Our target is a retron-type reverse transcriptase from Pseudomonadota, possibly just one domain of it. The site is mostly helical and rich in arginine, and our binder is a nanobody, numbered sequentially along its chain. Nothing here comes from a binding experiment: every structure and outcome is a prediction.

Here is the target: MVSPDAVKRFKVRVRELTGRNTGRSLEQLIQPLKRYLMGWKSYYGMNEWPSIMRELNGWIRRRLRSVLWKQWKTGSKRYKELRRRDVRKDLAARTVGSSHKQWRISNSPALSIALPNQLFIKLGLPEL

And here is the starting nanobody: EVQLVESGGGLVQAGGSLRLSCVASGITISTDNVAWYRQPPGNERDWVATIWDGEPEYADSVKGRFTVSRDNAKNTLYLQMNSLEPEDTATYYCWDNDYNIWGQGTLVTVSS

We compare each candidate with the baseline, the best design so far.

## Candidate 1

T31N/D32N/D98Y is predicted to loosen the binder's hold. In CDR1, position 31 makes no steady contact either way, while Asn32 gives up a salt bridge to the target's Arg62 and a hydrogen bond to its Asn107. In CDR3, Tyr98 adds packing on the target's Glu55, Gly58 and Trp59, but we cannot yet separate these effects.

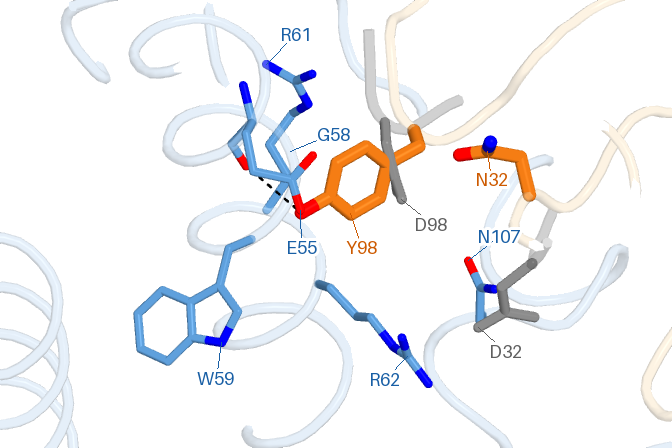
D98Y and D32N near target Glu55, Trp59, Arg62 and Asn107, with old side chains gray, new ones orange and target residues blue. These views use one predicted model apiece and draw its polar contacts as dashes; a bond that most other predictions lack is treated as absent in the text.

## Candidate 2

Between the baseline and D32N/N33Q/N100D, the better predicted binder is the variant. Asn32 again loses the salt bridge, Gln33 keeps hydrogen bonds to the target's Ser112 and Asn107 backbone, and Asp100 holds the target's Asn117 despite the like charge of nearby Glu127. These contacts don't explain the gain. All three swaps carry forward.

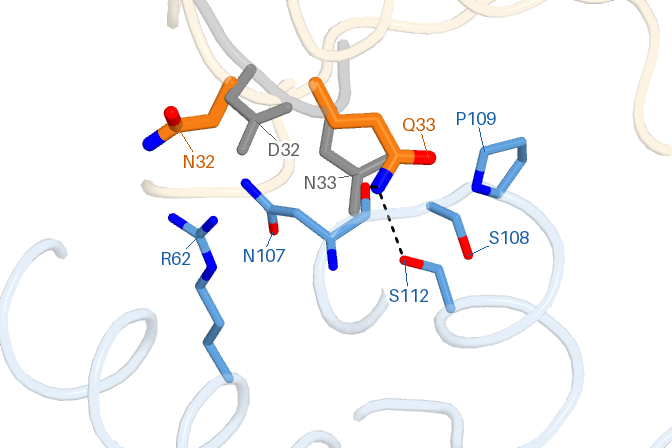
N33Q and D32N beside target Arg62, Asn107 and Ser112.

## Candidate 3

Honestly, W52L/A59Y/D100Y looks like a big step backward, with no reliable pose predicted. In CDR2, Trp52 had packed against the target's His100, Arg104, Ile105, Ser108 and Pro109. Leucine probably cannot cover that surface, though either new tyrosine could share the blame.

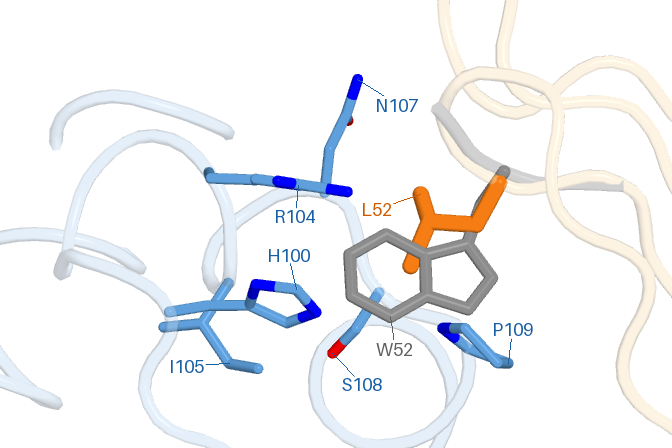
W52L laid onto the earlier pose, among target His100, Arg104, Ile105 and Pro109.

## Candidate 4

W52H/D53H/I101Q leaves the predicted hold far looser, and the pose uncertain. Again the big ring at 52 shrinks, and now the salt bridge from Asp53 to the target's Arg104 goes too. Ile101 had only grazed the target, so I suspect the CDR2 swaps.

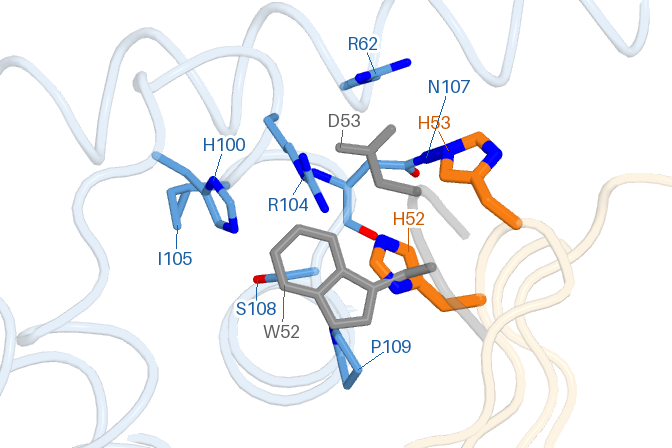
W52H and D53H near target His100, Arg104 and Pro109.

## Candidate 5

Against Q33W/D100E/I101D, the baseline is by far the better predicted binder, and the variant has no dependable pose. Tryptophan may crowd the spot where Gln33 bonded to the target's Asn107 and Ser112. Extra negative charge in CDR3, near the target's Glu127, could also hurt.

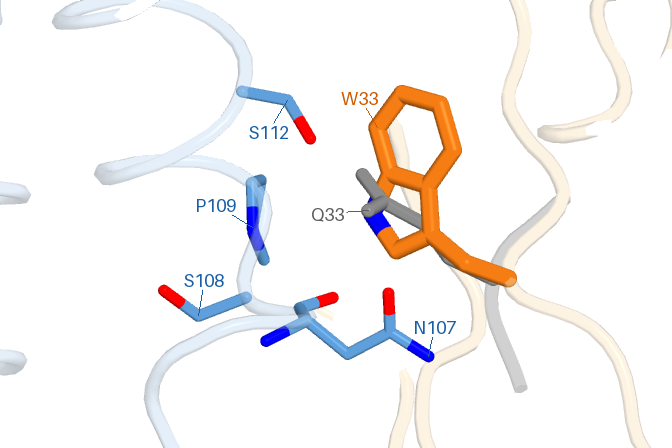
Q33W laid onto the earlier pose, by target Asn107 and Ser112.

## Candidate 6

I27L/Y99N/I101P looks like a wash in the prediction. Tyr99 had packed on the target's Ser51 and Arg54. Asn99 hydrogen-bonds to that arginine instead, Leu27 newly leans on it, and Pro101 makes no steady contact. Perhaps these trades cancel. We keep the baseline.

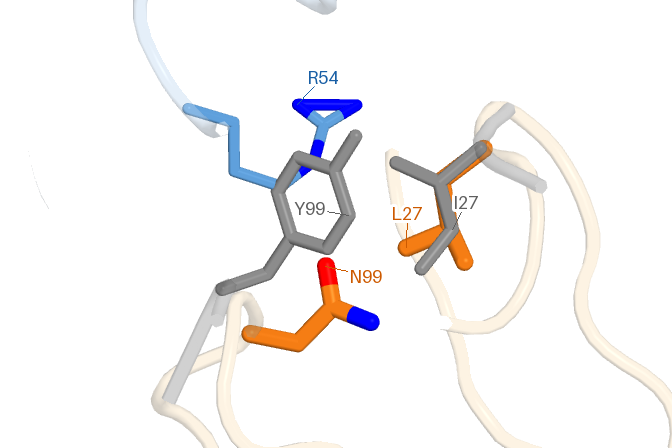
Y99N and I27L around target Arg54, with the old binder laid onto the new pose.

## Candidate 7

T31N/N32D/Q33N weakens the predicted grip. It restores the starting residues at 32 and 33, and both hydrogen-bond to and pack on the target's Asn107, while Asn31 makes no steady contact. The setback is hard to read from these contacts, and shows that adding them guarantees nothing.

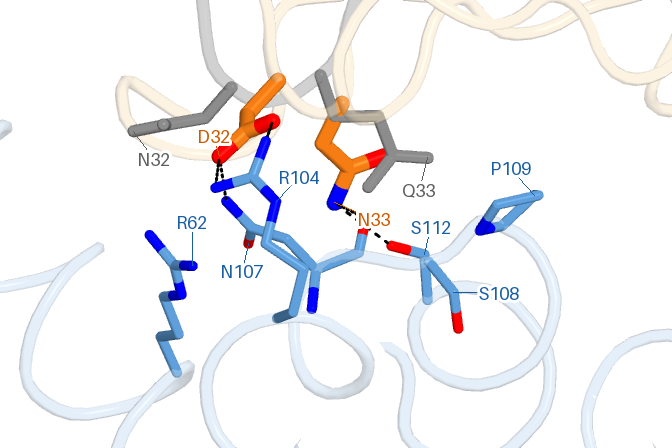
Q33N and N32D near target Arg62, Asn107 and Ser112.

## Candidate 8

Between the baseline and D98Y alone, the prediction prefers the baseline. Asp98 only brushed the target, whereas tyrosine packs on its Glu55, Gly58, Trp59 and Arg62. But the pose shifts, and the binder's Trp47, Asp53 and Glu57 each lose a packing contact. The ring may win its place at their expense, and it removes an acid from beside arginines.

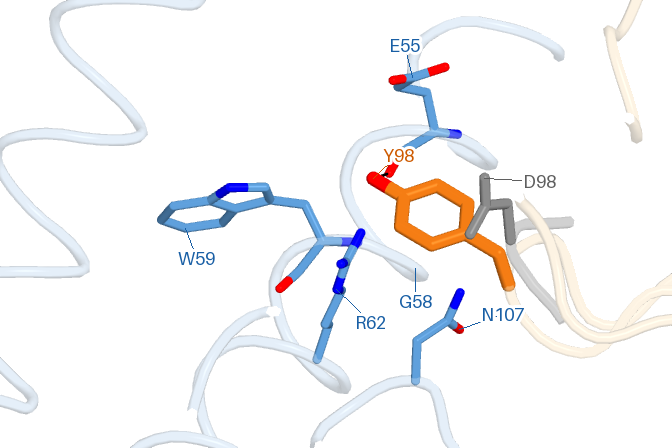
D98Y against target Glu55, Gly58, Trp59 and Arg62.

## Candidate 9

N32P/D53G/N97L looks like a major predicted setback, with no trustworthy pose. Gly53 cannot pair with the target's Arg104, and leucine cannot replace the side-chain hydrogen bonding of Asn97 to the target's Asn107. Proline may also distort CDR1. Any of these could matter.

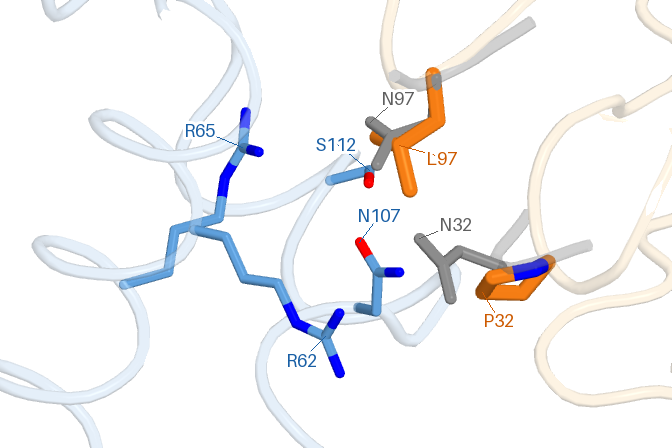
N97L and N32P laid onto the earlier pose, near target Arg62, Arg65 and Asn107.

## Candidate 10

I101L leaves the predicted hold about as it was. Both side chains just skim the target's Arg54, so reshaping this greasy edge residue plausibly matters little. Ile101 stays.

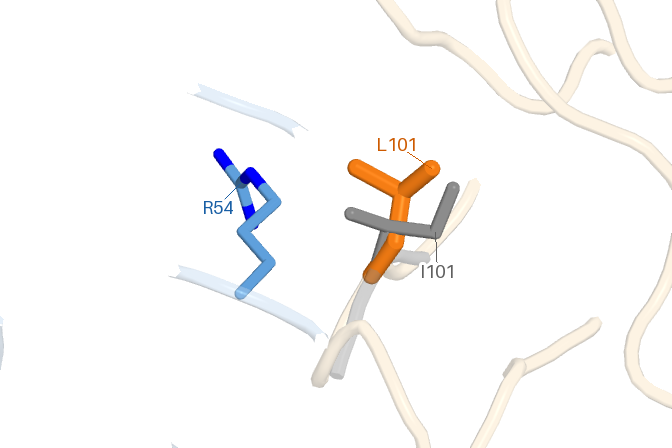
I101L beside target Arg54.

## Candidate 11

Set I27F/Q33Y/N97Q against the baseline, and the variant is predicted to bind better. Tyr33 trades hydrogen bonds for packing on the target's Ser108, Pro109 and Ser112. Where Asn97 bonded to the target's Asn107, the longer Gln97 bonds to Ser112 and, through its backbone, to Arg61 and Asn117. Position 27 has no steady contact before or after. We cannot divide the credit, and all three carry forward.

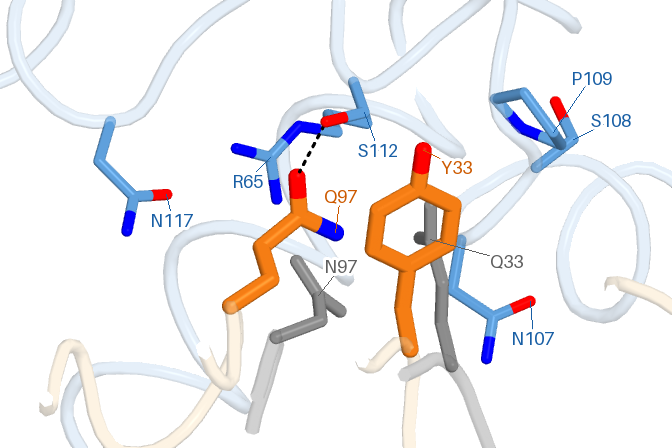
N97Q and Q33Y near target Asn107, Pro109, Ser112 and Asn117.

## Candidate 12

Y33R/D53R/Y99G looks far worse in the prediction, which finds no convincing pose. Arg53 would face the target's Arg104 where a salt bridge stood, and Arg33 brings more positive charge to an already positive site. Repulsion seems plausible, though Gly99 also discards the ring that lay on the target's Arg54 and Glu55.

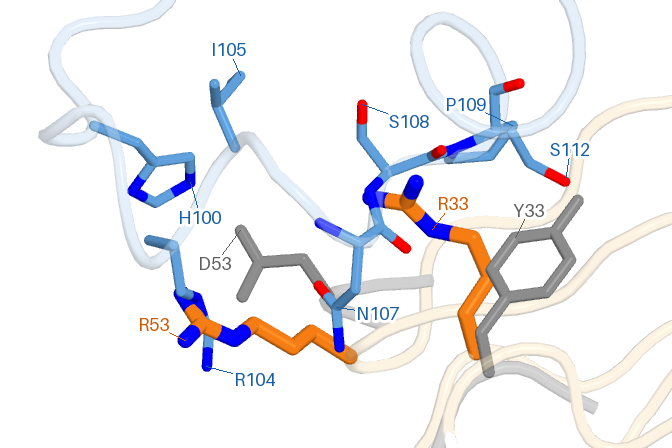
Y33R and D53R laid onto the earlier pose, near target Arg104, Asn107 and Pro109.

## Candidate 13

Y33D/D98F/Y99F sharply loosens the predicted hold, leaving the pose in doubt. Asp33 puts a charge where a ring rested on the target's Pro109, and Phe99 drops a hydroxyl. Phe98 adds bulk by the target's Gly58, echoing the unhelpful tyrosine, but it isn't isolated here.

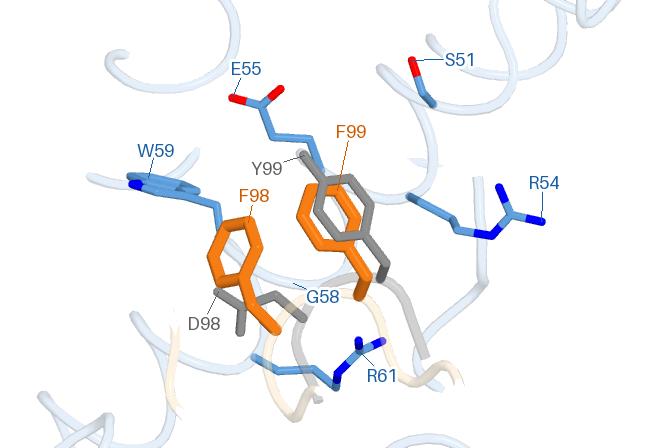
D98F and Y99F near target Arg54, Glu55, Gly58 and Trp59.

## Candidate 14

Between the baseline and Y33F/D53N/Q97N, the baseline is predicted to win by a wide margin, and no firm pose emerges. The swaps seem mild: a hydroxyl gone, an acid neutralized, an amide shortened. Asn97 has served before, so I suspect the lost charge facing the target's Arg104, without clearing Phe33.

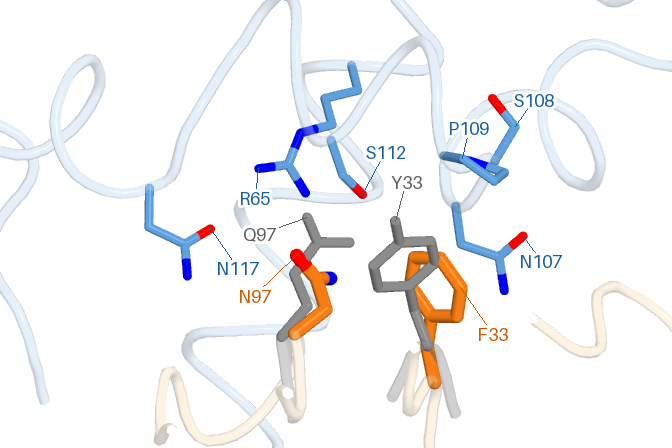
Q97N and Y33F near target Asn107, Pro109, Ser112 and Asn117.

## Candidate 15

T50N/E57Q/Q97G looks like a step backward in predicted binding. In CDR2, Thr50 had packed on the target's Pro109 and Glu57 had salt-bridged its Arg88 and Arg94. The binder now docks differently, with Gln57 at the target's Tyr79 and Lys89, and Gly97 at its Gly75 and Ser76. The old contacts probably helped set the orientation.

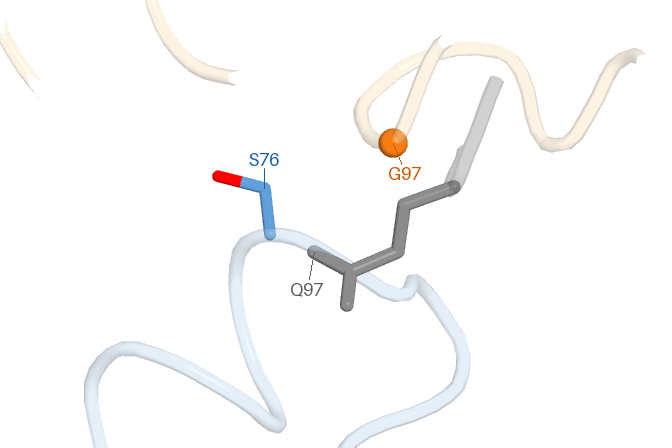
Q97G by target Ser76, with the old binder laid onto the new pose.

## Candidate 16

Y33L/Y58D/D100S leaves the modelled grip much weaker, without a credible pose. Leu33 replaces the ring on the target's Pro109, and Ser100 removes a charge near its Glu127. Tyr58 bonded to the target's Arg88 through backbone, which aspartate also has. The contacts single out no cause.

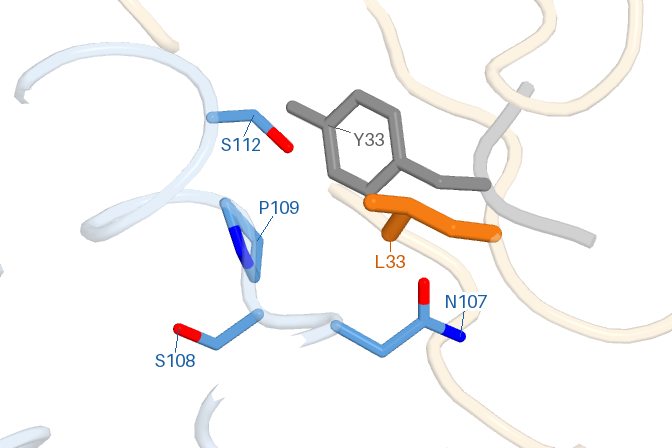
Y33L near target Asn107, Pro109 and Ser112.

## Candidate 17

Of the baseline and Y33N/D53E/Q97N, neither is predicted to bind better. Asn33 exchanges packing for hydrogen bonds to the target's Ser112 and Asn107 backbone, while Asn97 keeps only a backbone bond to the target's Arg61. Glu53 still packs on the target's Arg104 but salt-bridges its Arg62. That supports a need for an acid at 53. The baseline stands.

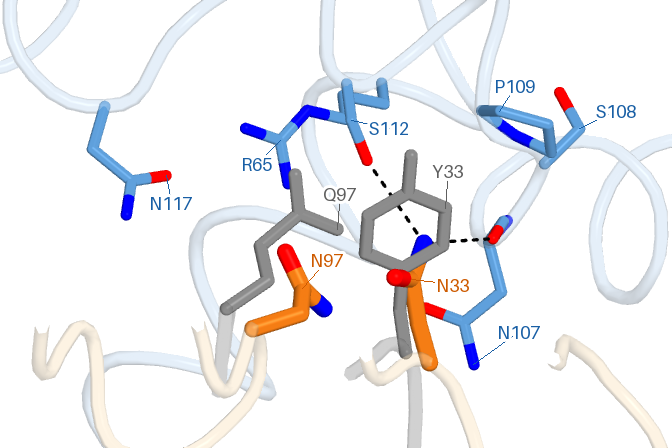
Q97N and Y33N near target Asn107, Ser112 and Asn117.

## Candidate 18

Y33H looks like a predicted improvement, and this swap acts alone. Histidine gives up tyrosine's packing and hydrogen-bonds to the backbone of the target's Asn107, which the binder's Gln97 now also reaches. A compact polar ring may simply fit this spot better. We keep it.

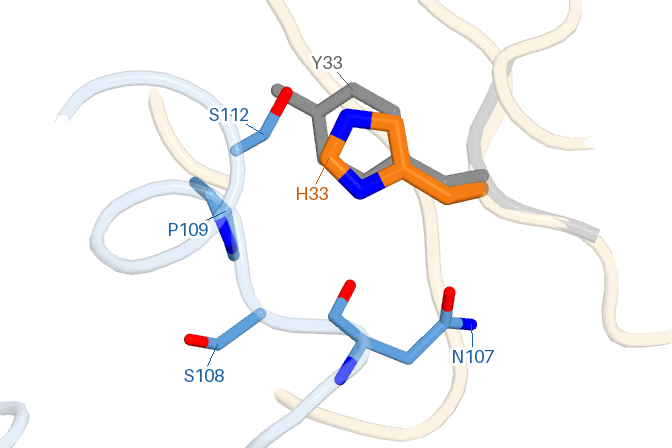
Y33H beside target Asn107, Ser108, Pro109 and Ser112.

## What this target wants

Our best design carries I27F/D32N/N33H/N97Q/N100D. It is predicted to bind far better than the start, with a confidently modelled interface.

Here is its sequence: EVQLVESGGGLVQAGGSLRLSCVASGFTISTNHVAWYRQPPGNERDWVATIWDGEPEYADSVKGRFTVSRDNAKNTLYLQMNSLEPEDTATYYCWDQDYDIWGQGTLVTVSS

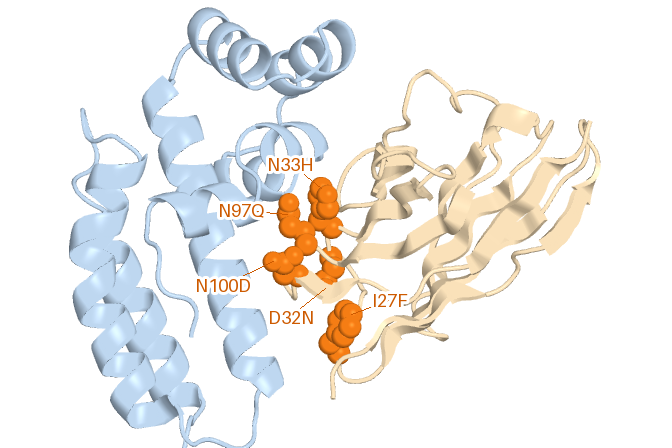
The whole final complex, with the target pale blue, the binder pale orange and side chains changed from the start as orange spheres.

The predictions favor a large aromatic at binder position 52, spread over the target's His100 and Arg104 to Pro109, with an acid beside it at 53. They favor keeping Thr50 on the target's Pro109 and Glu57 paired with its Arg94. At 33, histidine beats tyrosine and bonds to the target's Asn107 backbone. At 97, glutamine ties the target's Asn107, Ser112, Arg61 and Asn117 together. Position 98 does better with aspartate than tyrosine, while 101 tolerates a similar hydrophobic side chain.

The predictions argue against shrinking Trp52, removing the acids at 53 or 57, adding positive charge opposite the arginines, or putting a bulky ring at 98. Most of these lessons come from combined swaps and remain inferences. The preferences at 33 and 98 rest on single swaps, and are the firmest we have.